# Shaping a nanobody against the ATP synthase epsilon chain

The target is the epsilon chain of ATP synthase from Chloroflexota, a small subunit of the enzyme's central rotor. The site is a face built mostly of beta strands, together with the loops at their edges.

Target sequence: MSSTHVEIITLEKVVYSGDVESVVVPGAEGQLGILANHASLMSILSTGLIRLISEGNEVRFNVDGGFIEVNKNSVTILADSCETVE

The binder is a 120-residue nanobody, numbered sequentially along its chain rather than by an antibody scheme.

Starting sequence: QVQLVESGGGLVQAGGSLRLSCAASGSILRIYIMGWYRQAPGKQREVVATSSSSGITLYADSVKGRFTISRDNDKNTVDLQMNNLKPEDTADYYCRAIVLLRSGEVTNYWGQGTQVTVSS

Predicted structure:
Amino acid sequence: MSSTHVEIITLEKVVYSGDVESVVVPGAEGQLGILANHASLMSILSTGLIRLISEGNEVRFNVDGGFIEVNKNSVTILADSCETVE
Amino acid sequence: QVQLVESGGGLVQAGGSLRLSCAASGSILRIYIMGWYRQAPGKQREVVATSSSSGITLYADSVKGRFTISRDNDKNTVDLQMNNLKPEDTADYYCRAIVLLRSGEVTNYWGQGTQVTVSS
């Protein structure tokens, strides 16, 4: 039904851009799950796994710090480092 | 390229206030995040407060209710109003910006730092 537009950006490039149903990130206080119409927030990312989930598929990224901004149905992840996990 | 210039640090008594200011200049297309970090002697650098270009803010728990970040997207400045200062707030304070350069590159810049000392 609803989707969230996610961009994952490192200091050198955009690593991912697309619409997903949910985003799970390693927040400073634990895992943070973002669905459509989530309240606005900004949080620091710890080291861990970003999971992007859409239509039963999951794309995963290892991240080593950074920021996440949620604003309406838009999620921007500014990662210090970010690598796709097969 | 891009420079971040901090000002406003100094010596203040506990309970006092200071206002830090940081201005970014150079070939900037957009600033994603602009904010303040601090580092006390023997400690790791930690986030104090940050602001996104859309005005969403993040504060460290230790400063909530005492510090206020404000950002001016037109001037590319970020200020940190620090009230009710405690000796534990003593640190070097650094401005940080994550920037989209006109070249298309995304990178981050740090200021040279400004010292805040809170005496008891």

All structures here are computed, and every effect on binding is an estimate that no experiment has tested.

In the starting model, the binder's CDR1 sets Tyr32 against target Ile9 and Leu78, and Ile33 against target Met42, Phe67 and Leu78. In CDR2, Ser52 and Ser54 hydrogen-bond to target Glu69, while Ile56 and Leu58 lie along the target stretch from Ser40 to Ile44. CDR3 places Ile98 on target Phe67 and Val106 on target Ile9 and Leu11. Each step makes one or two substitutions in the nanobody and is compared with the running best, initially this starting design.

## The CDR2 and CDR3 loops

The first step, S54K/T107L, reduces predicted binding. Binder Ser54 had hydrogen-bonded to target Glu69, and binder Thr107 had only grazed target Leu11. The variant cannot be placed reliably on the target. Lysine might seem a natural partner for glutamate, but its long, flexible chain may be a poor replacement for a short hydrogen bond. Either substitution could be responsible, and neither is kept.

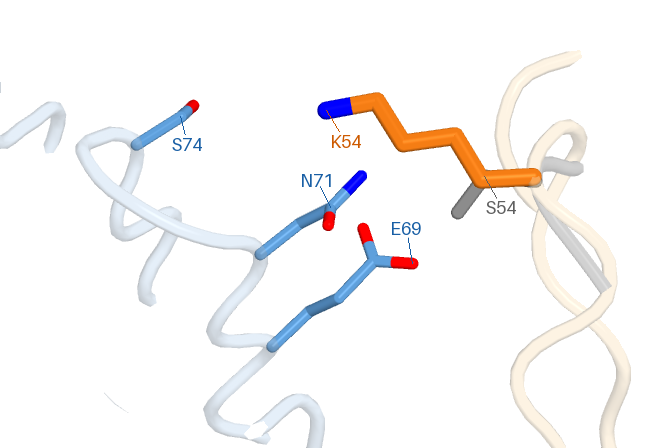
S54K is shown near target Glu69, Asn71 and Ser74, with the old side chain gray, the new one orange and target residues blue, as in all the close-ups. Dashes in these pictures mark polar contacts in a single prediction; the text goes by what most predictions agree on, which may be fewer bonds.

With S53E/I98W, predicted binding is improved, and the pair enters the running best. Binder position 53 has no consistent target contact as either serine or glutamate. At position 98, isoleucine had touched target Phe67, whereas tryptophan lies against Leu11, Leu78 and Ala79. Binder Val106 also gains a backbone-to-backbone hydrogen bond with target Glu12, although binder Glu105 comes close to that same negative charge. A broad indole ring covering nonpolar surface is a plausible explanation, but the two substitutions are not tested separately.

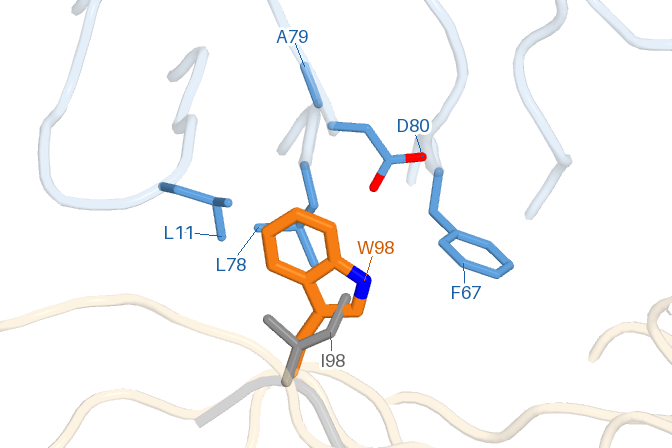
I98W is shown with target Leu11, Phe67, Leu78, Ala79 and Asp80.

## CDR1 and the surface around target Leu78

I33V leaves predicted binding essentially unchanged. Valine, one carbon shorter than isoleucine, still meets target Met42 and Leu78 but no longer reaches Phe67. That contact appears dispensable here, and the running best retains isoleucine.

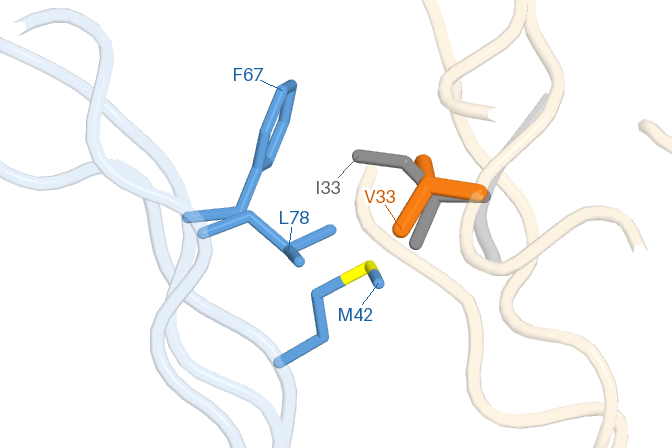
I33V is shown with target Met42, Phe67 and Leu78.

I33L is predicted to strengthen binding and is carried forward. Leucine touches the same target residues as isoleucine, Met42, Phe67 and Leu78, so the partners alone do not explain the gain. Its branch lies farther from the backbone, which may fit this surface better. The close approach of binder Glu105 to target Glu12 also disappears, possibly easing a repulsion.

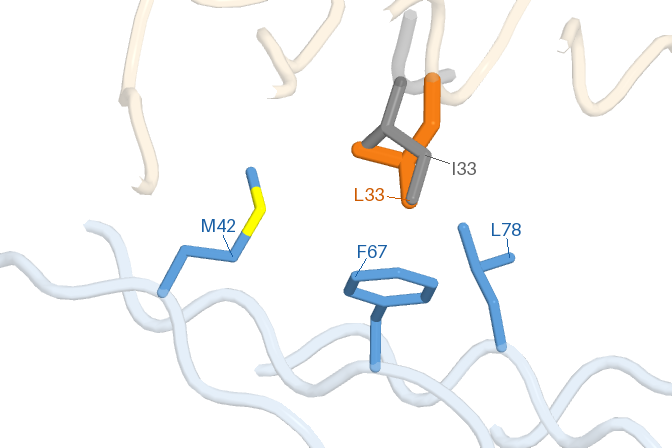
I33L is shown among target Met42, Phe67 and Leu78.

Y32Q sharply reduces predicted binding. Binder Tyr32 had rested against target Ile9 and Leu78, and with glutamine the model settles on no dependable arrangement of the complex. A flexible polar amide is probably a poor substitute for a flat ring over these aliphatic side chains.

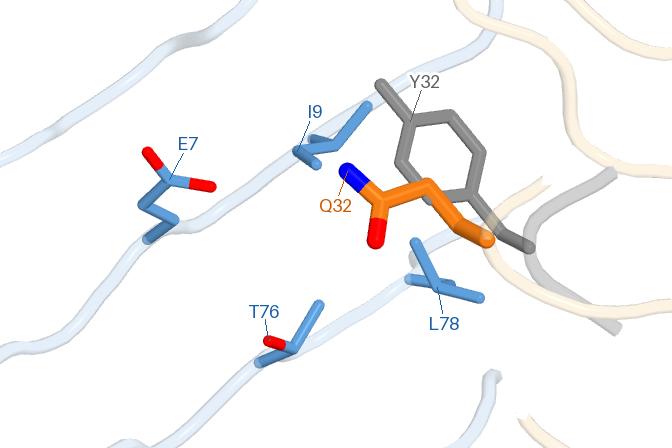
Y32Q is shown with target Glu7, Ile9, Thr76 and Leu78.

Y32H is also predicted to weaken binding, though less severely. Histidine keeps the contact with target Leu78 and loses the one with Ile9. Its smaller, more polar ring seems to do only part of the job, so Tyr32 stays.

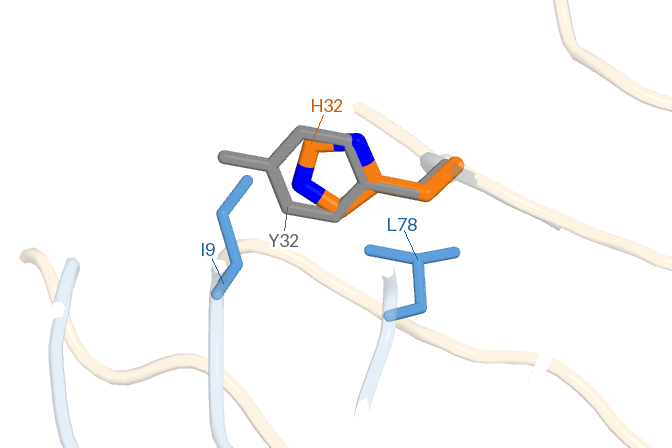
Y32H is shown beside target Ile9 and Leu78.

## CDR2 along the target's Met42 strand

Predicted binding falls steeply with L58G. Binder Leu58 had covered target Met42, Ile44 and Phe67, and without it no trustworthy binding geometry emerges. Glycine removes the whole side chain and loosens the backbone, and either effect could undermine the fit to this hydrophobic patch.

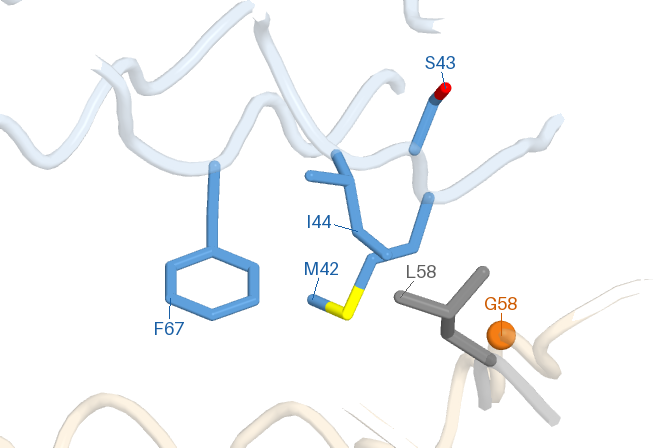
L58G is shown with target Met42, Ser43, Ile44 and Phe67.

The pair I56R/L58H greatly reduces predicted binding as well. Binder Ile56 had nestled among target Ser40, Leu41, Met42, Glu69 and Asn71, with Leu58 on the neighboring hydrophobic patch. The variant's placement is uncertain. Both substitutions put polar groups where hydrocarbon met the target, and this step cannot divide the cost between them.

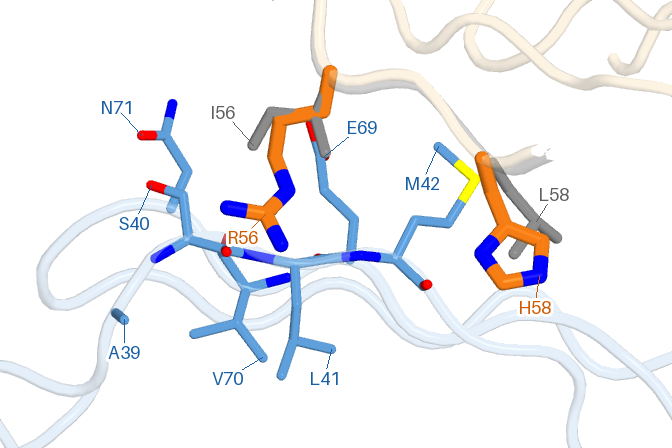
The I56R/L58H variant is laid onto the earlier design's pose, with target Ala39, Ser40, Leu41, Met42, Glu69, Val70 and Asn71.

I56R on its own is predicted to weaken binding greatly. Again the complex has no reliable pose, so arginine is enough to cause a large loss, and the effect of His58 remains unknown. Although target Glu69 offers an opposite charge nearby, the space occupied by Ile56 probably suits a compact nonpolar group better. The running best keeps both Ile56 and Leu58.

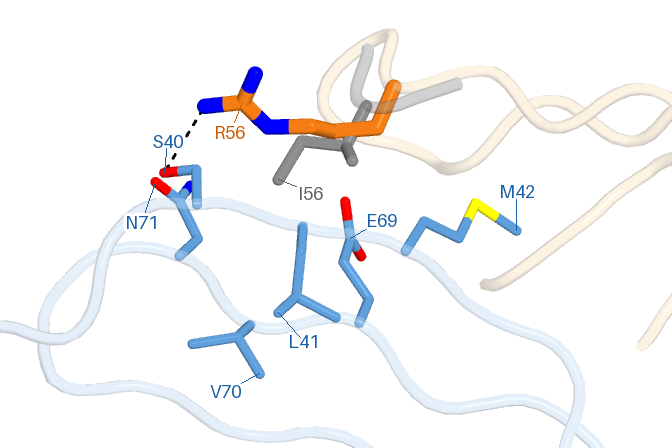
I56R is shown with target Ser40, Leu41, Met42, Glu69, Val70 and Asn71.

## The CDR loops around target Ile9 and Glu69

With Y32N, predicted binding is strongly reduced. Asparagine still touches target Leu78 but loses Ile9, and a new contact between binder Trp98 and target Thr10 does not make up the difference. Histidine retained the same partner at a smaller cost, which suggests that a ring is valuable here.

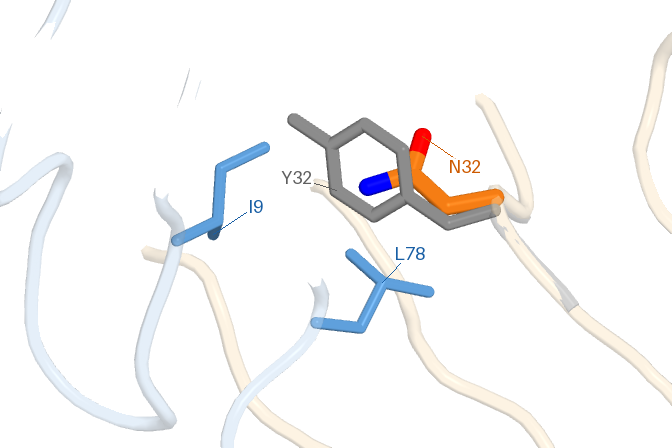
Y32N is shown beside target Ile9 and Leu78.

S52G/N108G improves predicted binding and becomes the running best. Binder Ser52 had lain against target Glu69 and hydrogen-bonded to it, whereas glycine only brushes Glu69 and Met42. At binder position 108, the contact with target Leu11 becomes marginal.

The surrounding interactions reorganize. Binder Glu53 and Ser54 now make backbone hydrogen bonds to Glu69, replacing the earlier Ser54 bond. Binder Arg30 gains a salt bridge with target Glu7, while binder Arg96 loses one with target Asp80. Removing the serine side chain may let the CDR2 backbone close around the Glu69 carboxylate, though the gain belongs to the pair.

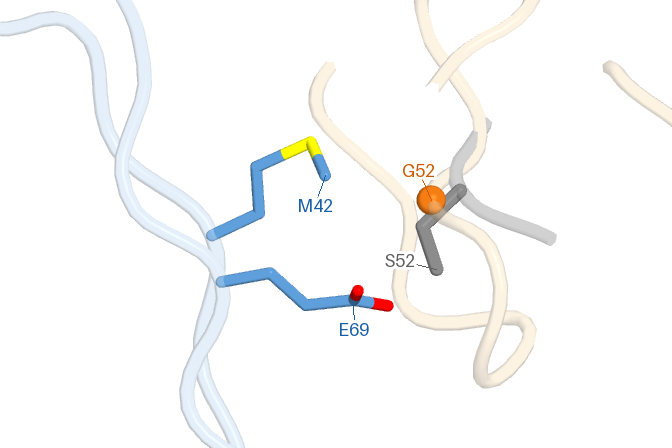
S52G is shown with target Met42 and Glu69.

G52S/G55P is predicted to weaken binding and is set aside. Binder Ser52 and Ser54 recover their earlier hydrogen bonds to target Glu69, but the backbone bonds from Glu53 and Ser54 vanish, as does the Arg30 salt bridge. Pro55 loses the faint contact that glycine had with Glu69. The result is consistent with a preference for the backbone arrangement, although proline could itself distort the turn.

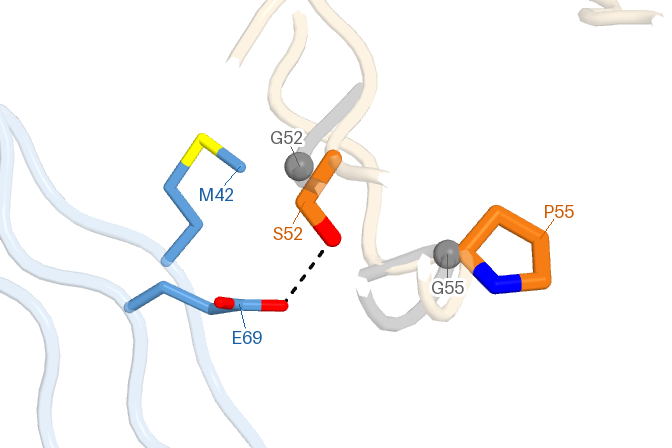
G52S/G55P is shown with target Met42 and Glu69.

Y32L/L33W brings a large drop in predicted binding. Binder Tyr32 and Leu33 had together covered target Ile9, Met42, Phe67 and Leu78, and the variant finds no convincing position on the target. Both replacements are hydrophobic, so hydrophobicity alone is not enough. Losing the ring at 32, crowding position 33, or both may spoil the fit.

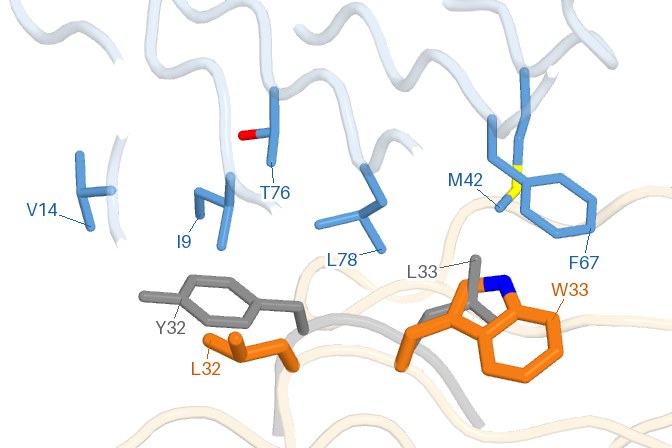
Y32L/L33W is shown with target Ile9, Val14, Met42, Phe67, Thr76 and Leu78.

## CDR3 at the Leu11 loop, and CDR2 beside Glu69

Predicted binding is reduced by E53R/W98I. Binder Arg53 keeps the backbone bond to target Glu69 and forms a salt bridge with target Glu7, but binder Arg30 loses its own bridge to that residue. Binder Gly55 adds a backbone bond to Glu69. Meanwhile, Ile98 touches only target Leu11, where tryptophan had also reached Thr10, Leu78 and Ala79, and binder Val106 loses target Lys13. The lost nonpolar coverage probably outweighs the polar gains.

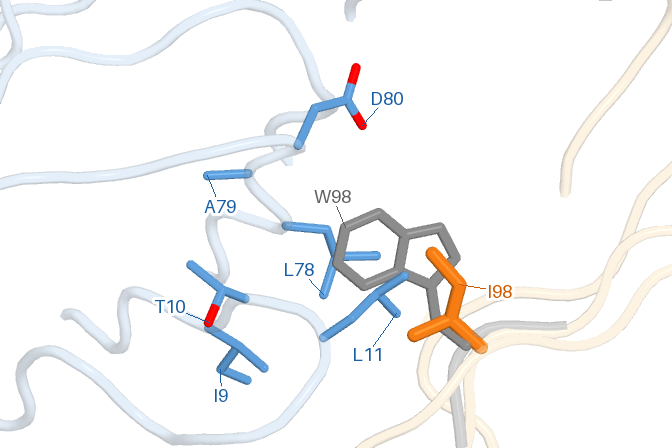
W98I is shown with target Ile9, Thr10, Leu11, Leu78, Ala79 and Asp80.

G108P is predicted to weaken binding substantially. Proline makes fuller contact with target Leu11 than glycine did. Elsewhere, however, the Arg30 salt bridge is lost, and the backbone bonds from binder Glu53 and Ser54 to target Glu69 give way to the earlier Ser54 bond. A rigid residue in CDR3 may shift how the whole nanobody sits, so a local gain can accompany distant losses.

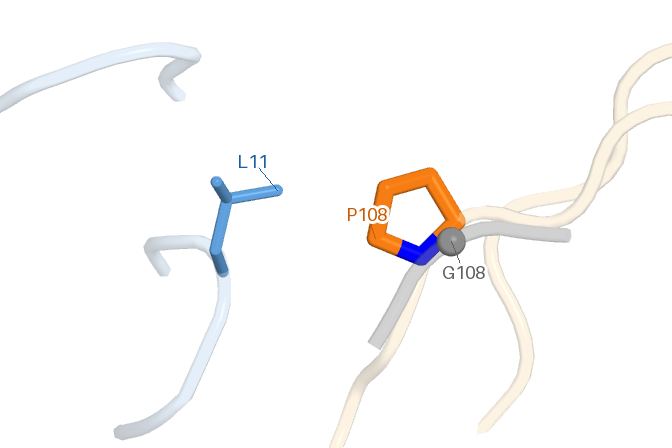
G108P is shown beside target Leu11.

W98V/G108M likewise leaves predicted binding much reduced. Binder Met108 lies against target Leu11, but Val98 merely skims that residue and gives up Thr10, Leu78 and Ala79. Binder Val106 again loses target Lys13. Shrinking position 98 is a likely cause, though methionine may contribute, and Trp98 and Gly108 both remain in the running best.

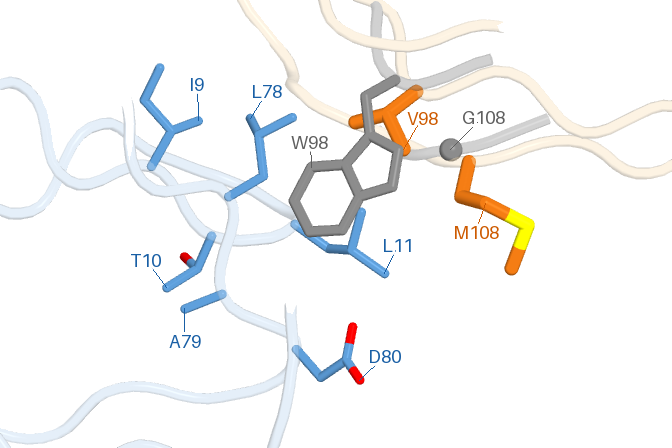
W98V/G108M is shown with target Ile9, Thr10, Leu11, Leu78, Ala79 and Asp80.

G52R causes a steep decline in predicted binding. Binder Gly52 had sat in light contact with target Met42 and Glu69, and with arginine the binding geometry is no longer well defined. There is probably too little room for so large a side chain, however attractive its charge might be to Glu69.

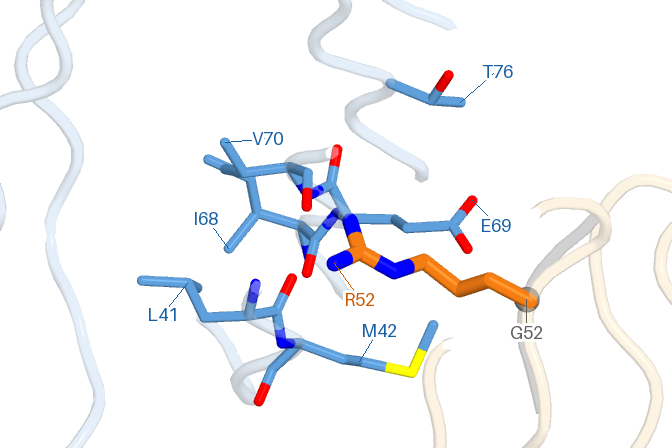
The G52R variant is laid onto the earlier design's pose, with target Leu41, Met42, Ile68, Glu69, Val70 and Thr76.

R96F is predicted to strengthen binding and joins the running best. Binder Arg96, already without its salt bridge to target Asp80, had only grazed target Leu11, and phenylalanine does no more. The differences appear nearby: binder Trp98 gains contact with target Ile9 and a hydrogen bond to the backbone of Thr10, while binder Val106 loses its backbone bond with target Glu12. Phenylalanine may act indirectly, helping to seat the tryptophan.

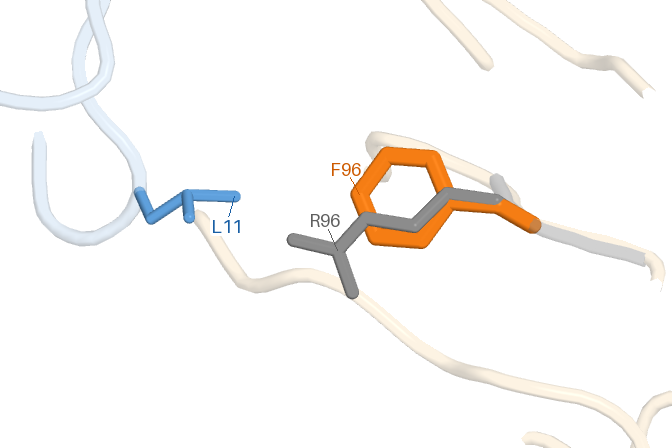
R96F is shown near target Leu11.

With S54I/I56P, predicted binding is greatly reduced, and the running best stands. Binder Ser54 had touched target Asn71, binder Ile56 had contacted target Ser40, Leu41, Met42 and Glu69, and both had made backbone hydrogen bonds to Glu69. No credible pose remains. Proline has no backbone NH to donate, and a branched isoleucine may crowd the turn, but their effects cannot be separated.

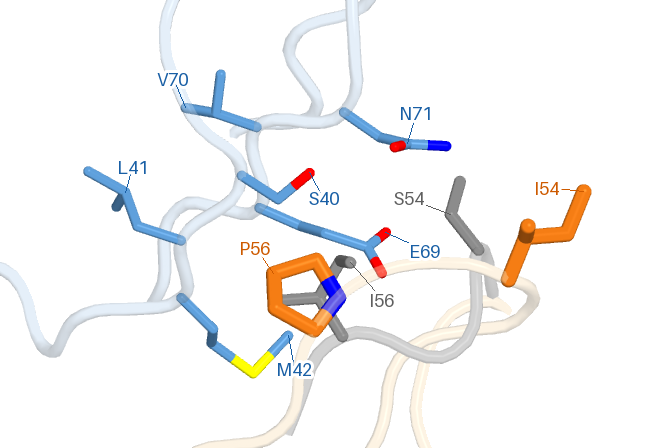
The S54I/I56P variant is laid onto the earlier design's pose, with target Ser40, Leu41, Met42, Glu69, Val70 and Asn71.

## What this target asks of a binder

The best design overall carries I33L/S52G/S53E/R96F/I98W/N108G. Its predicted binding is greatly improved over the start, and its interface is modeled with confidence.

Final sequence: QVQLVESGGGLVQAGGSLRLSCAASGSILRIYLMGWYRQAPGKQREVVATSGESGITLYADSVKGRFTISRDNDKNTVDLQMNNLKPEDTADYYCFAWVLLRSGEVTGYWGQGTQVTVSS

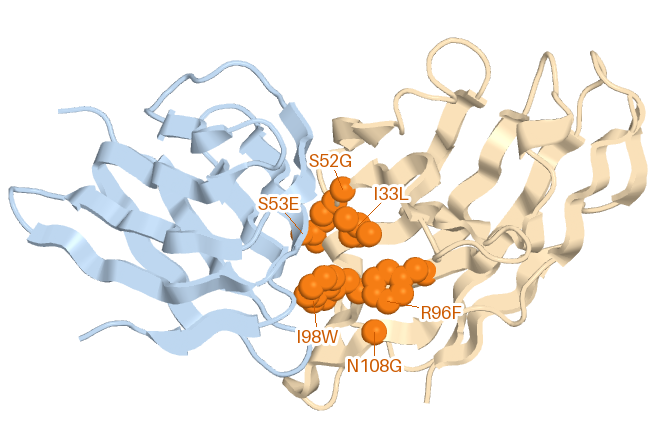
The whole final complex is shown with the target pale blue, the binder pale orange and the side chains that differ from the start as orange spheres.

The predictions favor well-fitted nonpolar coverage of target Ile9, Leu11, Met42, Ile44, Phe67 and Leu78. On the binder, this means tyrosine at 32, a medium-sized aliphatic side chain at 33, with leucine the best of those tried, and isoleucine and leucine at 56 and 58. The best designs also have tryptophan at 98, with Phe96 apparently supporting it and Val106 lying along the Leu11 loop.

At target Glu69, the favored arrangement uses hydrogen bonds from the CDR2 backbone at 53, 54 and 56, with glycine at 52 leaving room. A salt bridge from binder Arg30 to target Glu7 accompanies it, and glycine at 108 is part of the same favored combination.

The predictions argue against arginine at 52 or 56 despite the nearby negative charge, against amides or histidine at 32, and against removing the side chain at 58 or placing proline at 108. Smaller residues at 98 and prolines in the CDR2 turn also look unfavorable, though these were tried only alongside other substitutions.